Q: What surface does this minibinder cover on its target, signal peptidase I from Actinomycetes?

The target sequence is MRLLDHPRVSTGNAGDGQFDAHRGWFIGPYWAQDAGLRSTKDIEVKWSSHVAGAERAPAAAYQNFVSLAVLVTGTFRFTFPGEALDEVLLRERGDYVIYGPEVPHSWKAVEDSIVITVRWPG

The starting binder is GKLTKEELYEAMIEAVKEAGEEGAKGMVINYLKLMFGDVLSEDDLKELENIDLKKNADDFVDILFEKLDDKRLREFYDFLKRVFEDDV

Predicted complex (target, then binder):
């Protein structure tokens, strides 16, 4: 990665190891001032890799956030317990699911997958 | 679903310890400063920064329960869950 010497423009790789201690959250309200535009209260953005079979259990719900998951590669399944909704399968690059605050959700990587997750106050 | 105050206390201790095991203390302190700097003084943040999250998570959470109202405590716990639990 080439460092960009510019006061208002920066670049990087979201999969860089420096974000491992933040579990892939490279933008959000947990970066110090020297992270520049990546340090913000407005939005959280994550780049994540999941091996086939990886899953979330039990389901989670977050009080005040809209969540967007966008498939970069692979195949990824969401379920929404208690919402009277069939599972949502993300299977092509760019497929997404968006869900509101307090919606219980769980997921499973059907194959090795990369997902971008974005959350903001809802 | 909503945790009682006592359940939240115990759950938060475990979540803070987990963040410490991940080496993510800086992330946690930055979040508190950015989101709750209106109620946590510079001295509060310095005290929190000096606490070992792995060994003394209870001391860390004790300060937060003293300084933050219920709404902010639950918001902080929600942050720990969405960042440090296995989620998308």
């Amino acid at each position: 990665m080439r460092l960009l010497d510019h006061p208002r423009v920066s670049t990087g790789n979201a999969g860089d190891g420096q974000f491992d201690a933040h579990r892939g959250w490279f933008i959000g309200p947990y970066w110090a001032q020297d992270a520049g535009l990546r340090s913000t209260k407005d939005i959280e953005v994550k780049w994540s890799s999941h091996v086939a079979g990886a899953e979330r259990a039990p389901a989670a719900a977050y009080q005040n956030f809209v969540s967007l998951a966008v498939l970069v590669t692979g195949t990824f399944r969401f379920t929404f317990p208690g919402e009277a909704l069939d599972e949502v399968l993300l299977r092509e690059r760019g497929d997404y699911v968006i869900y509101g605050p307090e919606v219980p959700h769980s997921w499973k990587a059907v194959e090795d997958s990369i997902v971008i997750t974005v959350r903001w106050p809802g | 679903g909503k945790l009682t105050k006592e359940e939240l206390y115990e759950a938060m201790i475990e979540a803070v310890k987990e963040a410490g095991e991940e080496g993510a203390k800086g992330m946690v302190i930055n979040y508190l400063k950015l989101m709750f700097g209106d109620v946590l003084s510079e001295d509060d943040l310095k005290e929190l920064e000096n606490i070992d999250l792995k060994k003394n998570a209870d001391d860390f959470v004790d300060i937060l329960f003293e300084k933050l109202d219920d709404k902010r405590l639950r918001e902080f716990y929600d942050f720990l869950k969405r960042v440090f639990e296995d989620d998308v």

A: It covers a loop carrying the target's R23, W25, P29 and Y30, and reaches strands bearing E44, K46, W107 and R119. Binder helices 1, 2 and 5 make contact, along with the C-terminal tail. All structures and outcomes here are computed, not measured.

Q: With the starting binder as the current lead, what does the first step, L34A/R82Q/E85H/D87N, do?

A: L34 rests on target P29, T40 and K41, while R82, E85 and D87 form salt bridges with target E44, R56 and R119 respectively. The variant ranks far lower. Q82 still hydrogen-bonds to E44, but A34 reaches only P29, H85 has no stable partner and N87 loses its polar network. Lost charge pairing probably matters, though no edit is isolated.

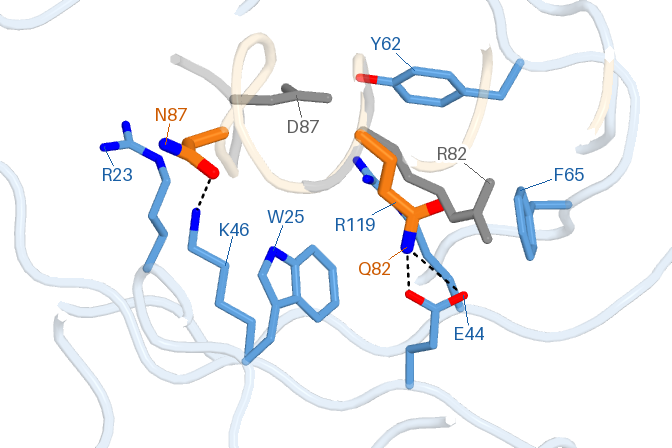
D87N and R82Q near target E44, K46 and R119, with old side chains gray, new ones orange and target residues blue. In every panel, a dashed line is a polar contact in that particular model; the text follows the consensus of the predictions, so the two can differ.

Q: What about M27I?

A: M27, in helix 2, lies against target H22 and Y30. The ranking hardly moves. Isoleucine keeps both and adds target A21, so another hydrophobic side chain seems to serve. The current lead stays.

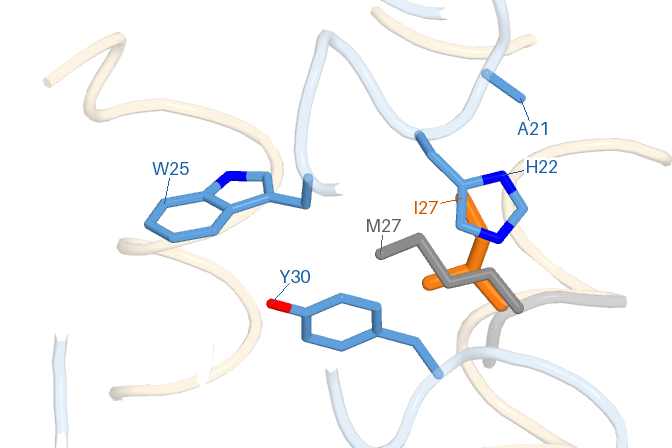
M27I beside target A21, H22 and Y30.

Q: And M35Y?

A: M35 sits against target P29 and K41. With tyrosine, the design is far less likely to bind, by the model. The ring touches the same residues, but the tail loses links to target R23 and W107. Perhaps its bulk disturbs the binder's seating.

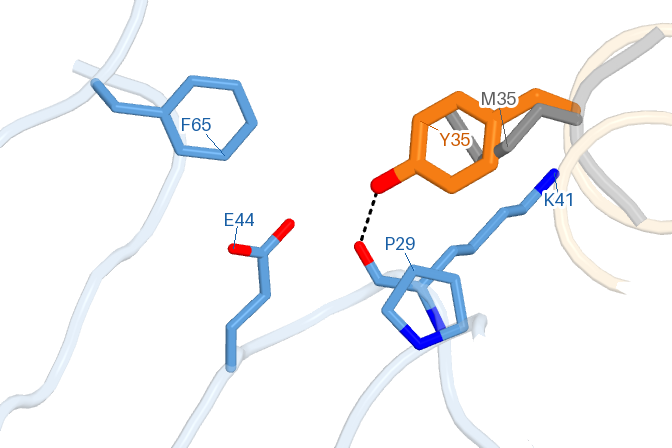
M35Y beside target P29 and K41.

Q: How does Y31F/D78I/F79Q/D86F fare?

A: Y31 and F79 both touch target Y30, D78 touches Y62, and D86 pairs with R23. This ranks far lower, with no reliable placement of the binder. Losing an aromatic contact and a salt bridge together could be responsible.

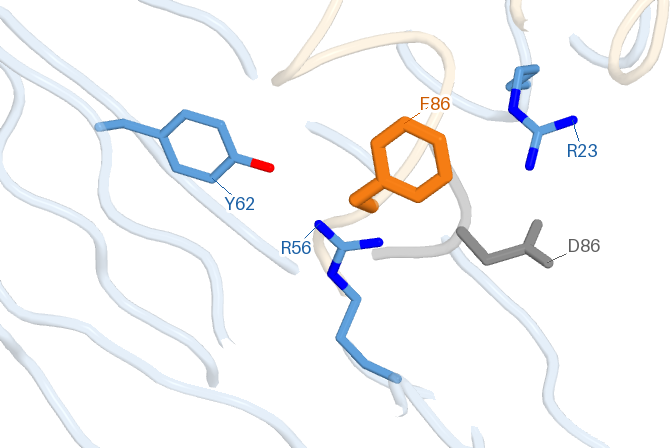
D86F with target R23, R56 and Y62.

Q: What comes of E6S/E22Q/K54E/E85G?

A: E6 and K54 have no lasting target contacts, while E22 and E85 pair with target R23 and R56. The design ranks lower. Q22 and the G85 backbone hydrogen-bond to those arginines instead, and binder D86 loses its hold on both. Weaker charge pairing is a plausible cause.

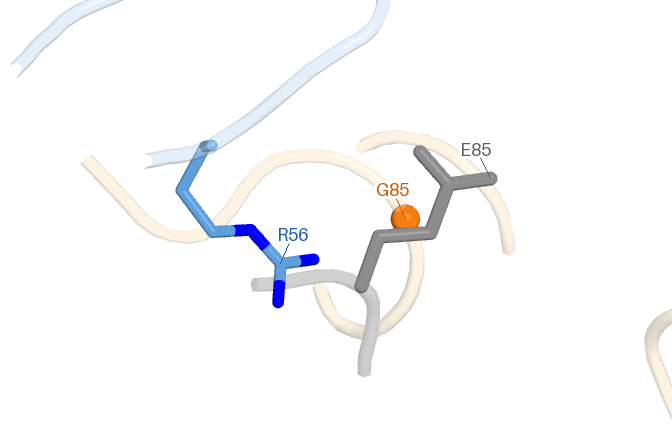
E85G beside target R56.

Q: What does L34V do?

A: L34 spans target P29, T40 and K41. The ranking is about level. The shorter valine gives up T40, apparently at little cost, and the current lead is unchanged.

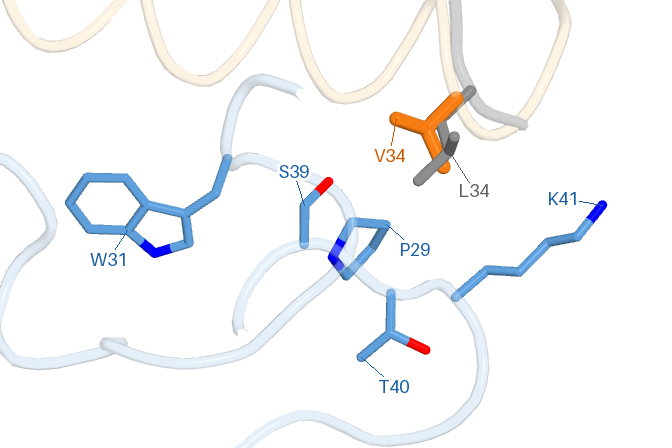
L34V near target P29, T40 and K41.

Q: And G23S/K81R/R82K/V88F?

A: Binder G23 makes no stable contact, K81 grazes target A61 and Y62, R82 pairs with E44, and V88 nestles among F76, F78, W107 and V115. The model finds this less likely to bind. S23 hydrogen-bonds to the target's A21 backbone and K82 keeps the salt bridge, but F88 touches only W107. The ring may be too large for valine's pocket.

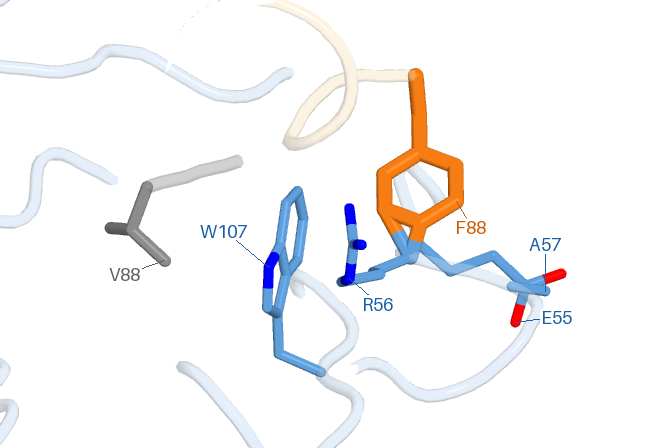
V88F near target R56 and W107, with the old binder laid onto the new pose.

Q: What happens with V83E?

A: V83, in helix 5, lies against target W25 and Y30. Glutamate ranks far lower. It hydrogen-bonds to both, but brings negative charge close to target E44. Repulsion and the cost of burying a charge likely outweigh the new bonds.

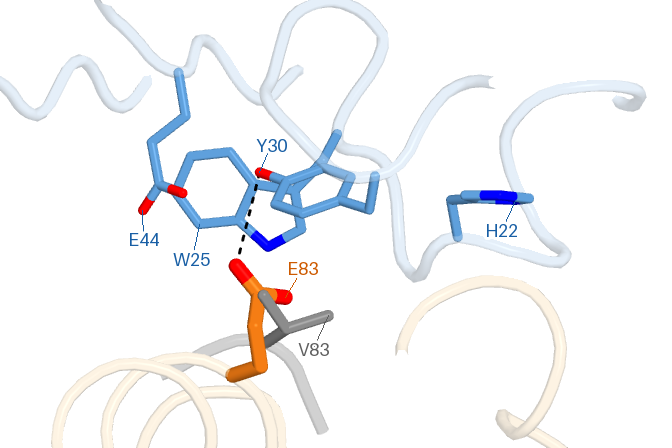
V83E among target W25, Y30 and E44.

Q: What about L34M?

A: Leucine here contacts target P29, T40 and K41. Methionine makes the design more likely to bind, by the model, and becomes part of the current lead. Its partners are the same, so contacts alone do not explain the gain; a flexible chain may simply fit better.

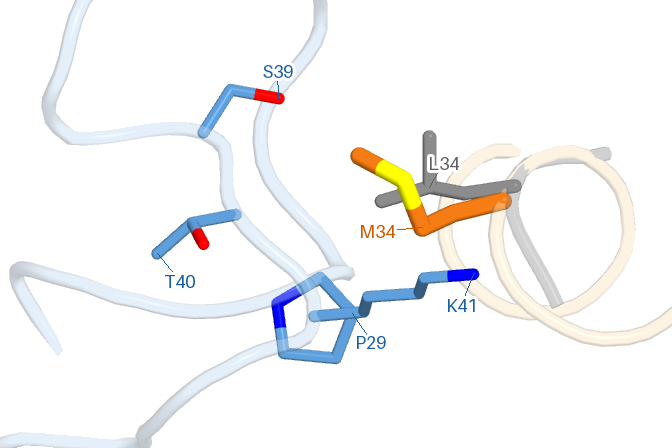
L34M against target P29, T40 and K41.

Q: And M27P?

A: M27 still touches target H22 and Y30. This step ranks lower. Proline keeps H22 but no longer reaches Y30, which may account for the drop.

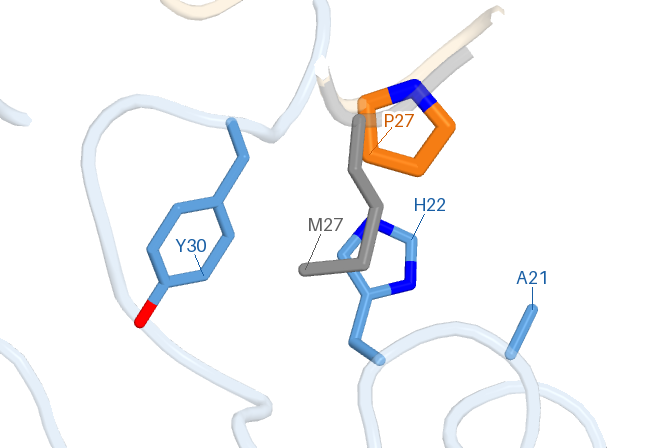
M27P near target H22 and Y30.

Q: How about E22Q/A24G/M27P/F84Y?

A: In the current lead, E22 and A24 lack stable contacts, M27 touches target H22 and Y30, and F84 brushes R23. The combination ranks higher, and all four edits carry forward. Q22 hydrogen-bonds to target R23, G24 grazes A21, P27 meets A21 and H22, and Y84 rests on R23 while bonding to the A21 backbone. Since proline alone ranked lower, its companions probably compensate or help it settle.

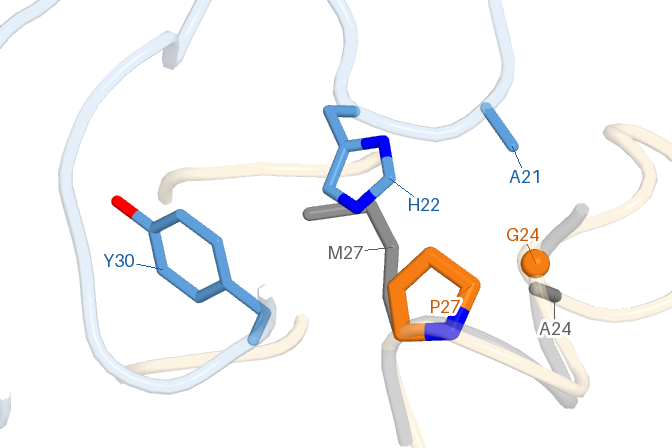
M27P and A24G beside target A21, H22 and Y30.

Q: What does D78V/F79M/R82E/D86E do?

A: D78 contacts target Y62 and Q63, F79 touches Y30, R82 pairs with E44, and D86 pairs with R23. By the model, binding is far less likely. The binder shifts: E82 turns to target K46, R56 and R119, and E86 only skims R23, though V78 and M79 keep Y62 and Y30. New salt bridges apparently cannot make up for the disrupted arrangement.

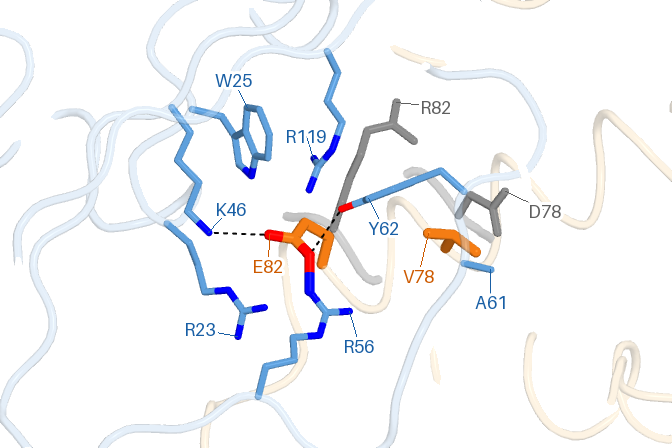
R82E and D78V near target K46, R56, Y62 and R119.

Q: And E14A/E49S/K71E/K81Q?

A: E14 and E49 have no stable partners, K71 grazes target Q63 and N64, and K81 touches Y62 and hydrogen-bonds to the A61 backbone. This ranks higher, and the four edits join the current lead. Q81 keeps only Y62, E71 brushes Q63, and A14 and S49 stay unengaged. The contacts offer no clear reason for the gain.

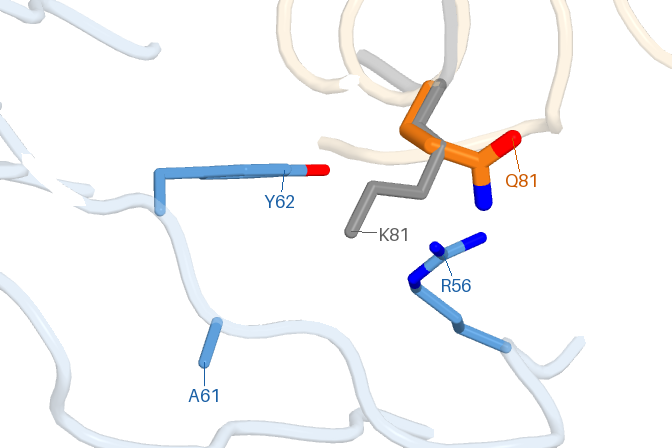
K81Q near target A61 and Y62.

Q: What about R82N?

A: R82 pairs with target E44, lies against Y62 and F65, and makes a backbone hydrogen bond with W25. Asparagine ranks lower. It keeps the aromatic neighbours and hydrogen-bonds to target E44 and R119, but a neutral amide seems a poor substitute for the salt bridge.

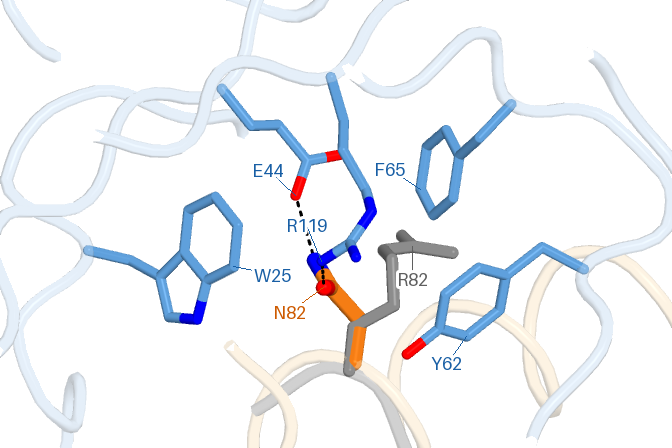
R82N among target E44, Y62, F65 and R119.

Q: What comes of Q22E/N30R/Y31L/R82F?

A: Q22 bonds to target R23, binder N30 to the target's Y30 backbone, Y31 covers P29 and Y30, and R82 pairs with E44. The design is far less likely to bind, by the model, which cannot place it with confidence. Altering contacts on several helices at once may leave too little to orient it.

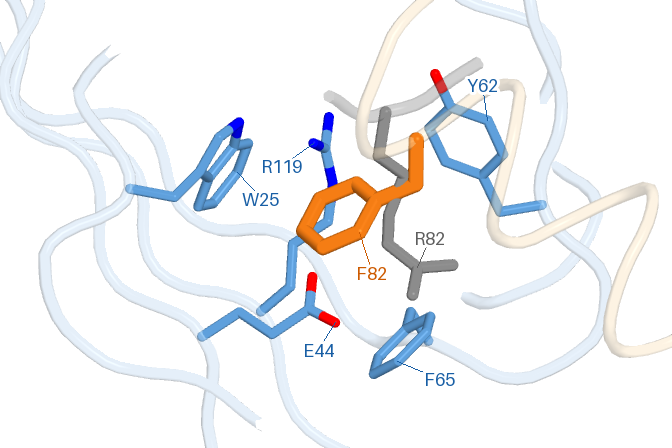
R82F near target E44, Y62 and F65, with the variant laid onto the earlier design's pose.

Q: And F79W?

A: F79, in helix 5, rests against target Y30. Tryptophan ranks far lower, and no dependable pose emerges. The larger ring may not fit the space.

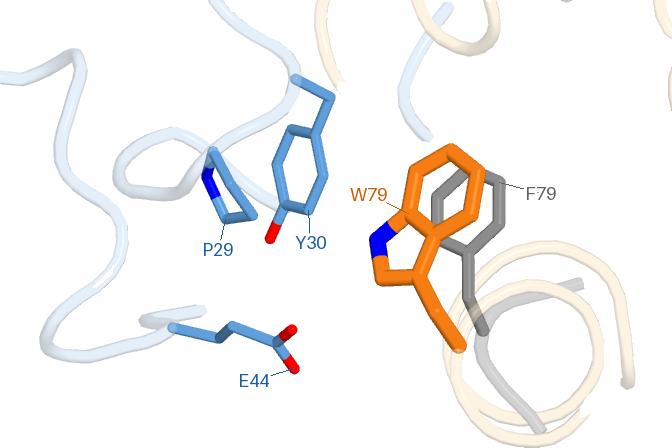
F79W with target P29, Y30 and E44.

Q: What about F79I?

A: This replaces the same contact between phenylalanine and target Y30. The result ranks far lower. Isoleucine still touches Y30, but binder P27 and Y84 lose target A21. Together with tryptophan, this suggests the site needs phenylalanine's particular size and flat shape.

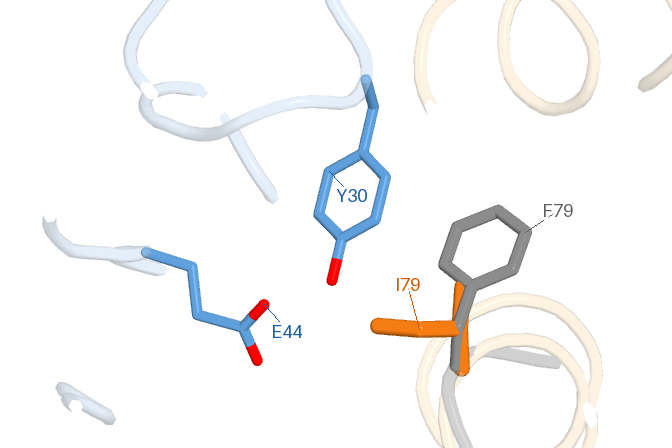
F79I near target Y30 and E44.

Q: How does P27S/M35E/D52S/V83Y fare?

A: P27 touches target A21 and H22, M35 touches P29 and K41, V83 touches R23, W25 and Y30, and D52 has no stable partner. The model makes this far less likely to bind. S27 keeps only glancing contact, E35 loses P29, and Y83 reaches over to bond with H22. Added polarity and bulk on this largely nonpolar patch are likely causes.

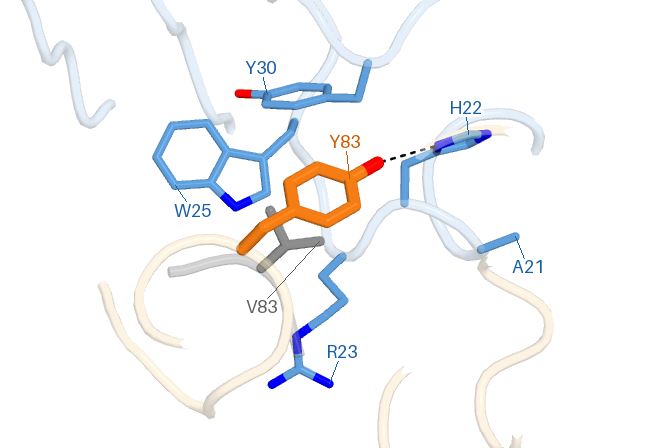
V83Y among target H22, W25 and Y30.

Q: And Q22W?

A: Q22, in helix 1, lies along target R23 and hydrogen-bonds to it. The ranking is essentially unchanged. Tryptophan trades that bond for contact with target F19 and R23, seemingly an even exchange, so the current lead stays.

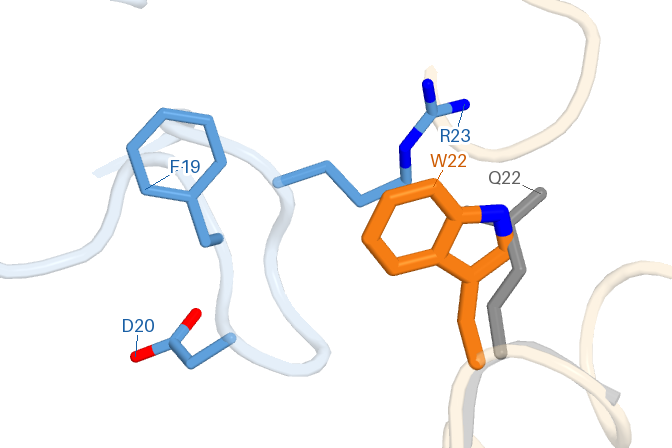
Q22W beside target F19 and R23.

Q: Which design comes out best overall?

A: The one carrying E14A/E22Q/A24G/M27P/L34M/E49S/K71E/K81Q/F84Y. It ranks far higher than the start, and its predicted interface is confident.

Its sequence is GKLTKEELYEAMIAAVKEAGEQGGKGPVINYLKMMFGDVLSEDDLKELSNIDLKKNADDFVDILFEKLDDERLREFYDFLQRVYEDDV

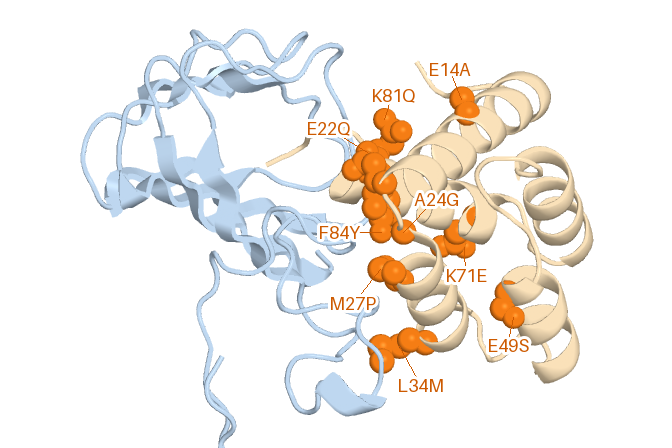
The final complex, with the target pale blue, the binder pale orange and side chains that differ from the start as orange spheres.

Q: What does this target want from a binder?

A: The predictions favor closely fitted nonpolar side chains around target W25, P29 and Y30: phenylalanine at binder position 79, valine at 83, and methionines at 34 and 35. They also favor arginine at 82, facing target E44.

The best design keeps binder N30 and Y31 on that same loop, and an acidic tail, with D86 facing target R23 and D87 facing K46, R56 and R119. V88 fits among target F76, F78 and W107. These residues change only in combinations, so their individual importance is less certain. Binder positions 22 and 27 allow more variety, although proline at 27 ranks higher only alongside other edits, including tyrosine at 84.

The predictions argue against negative charge at binder position 83, tyrosine at 35, tryptophan or isoleucine at 79, and giving up the salt bridge to target E44.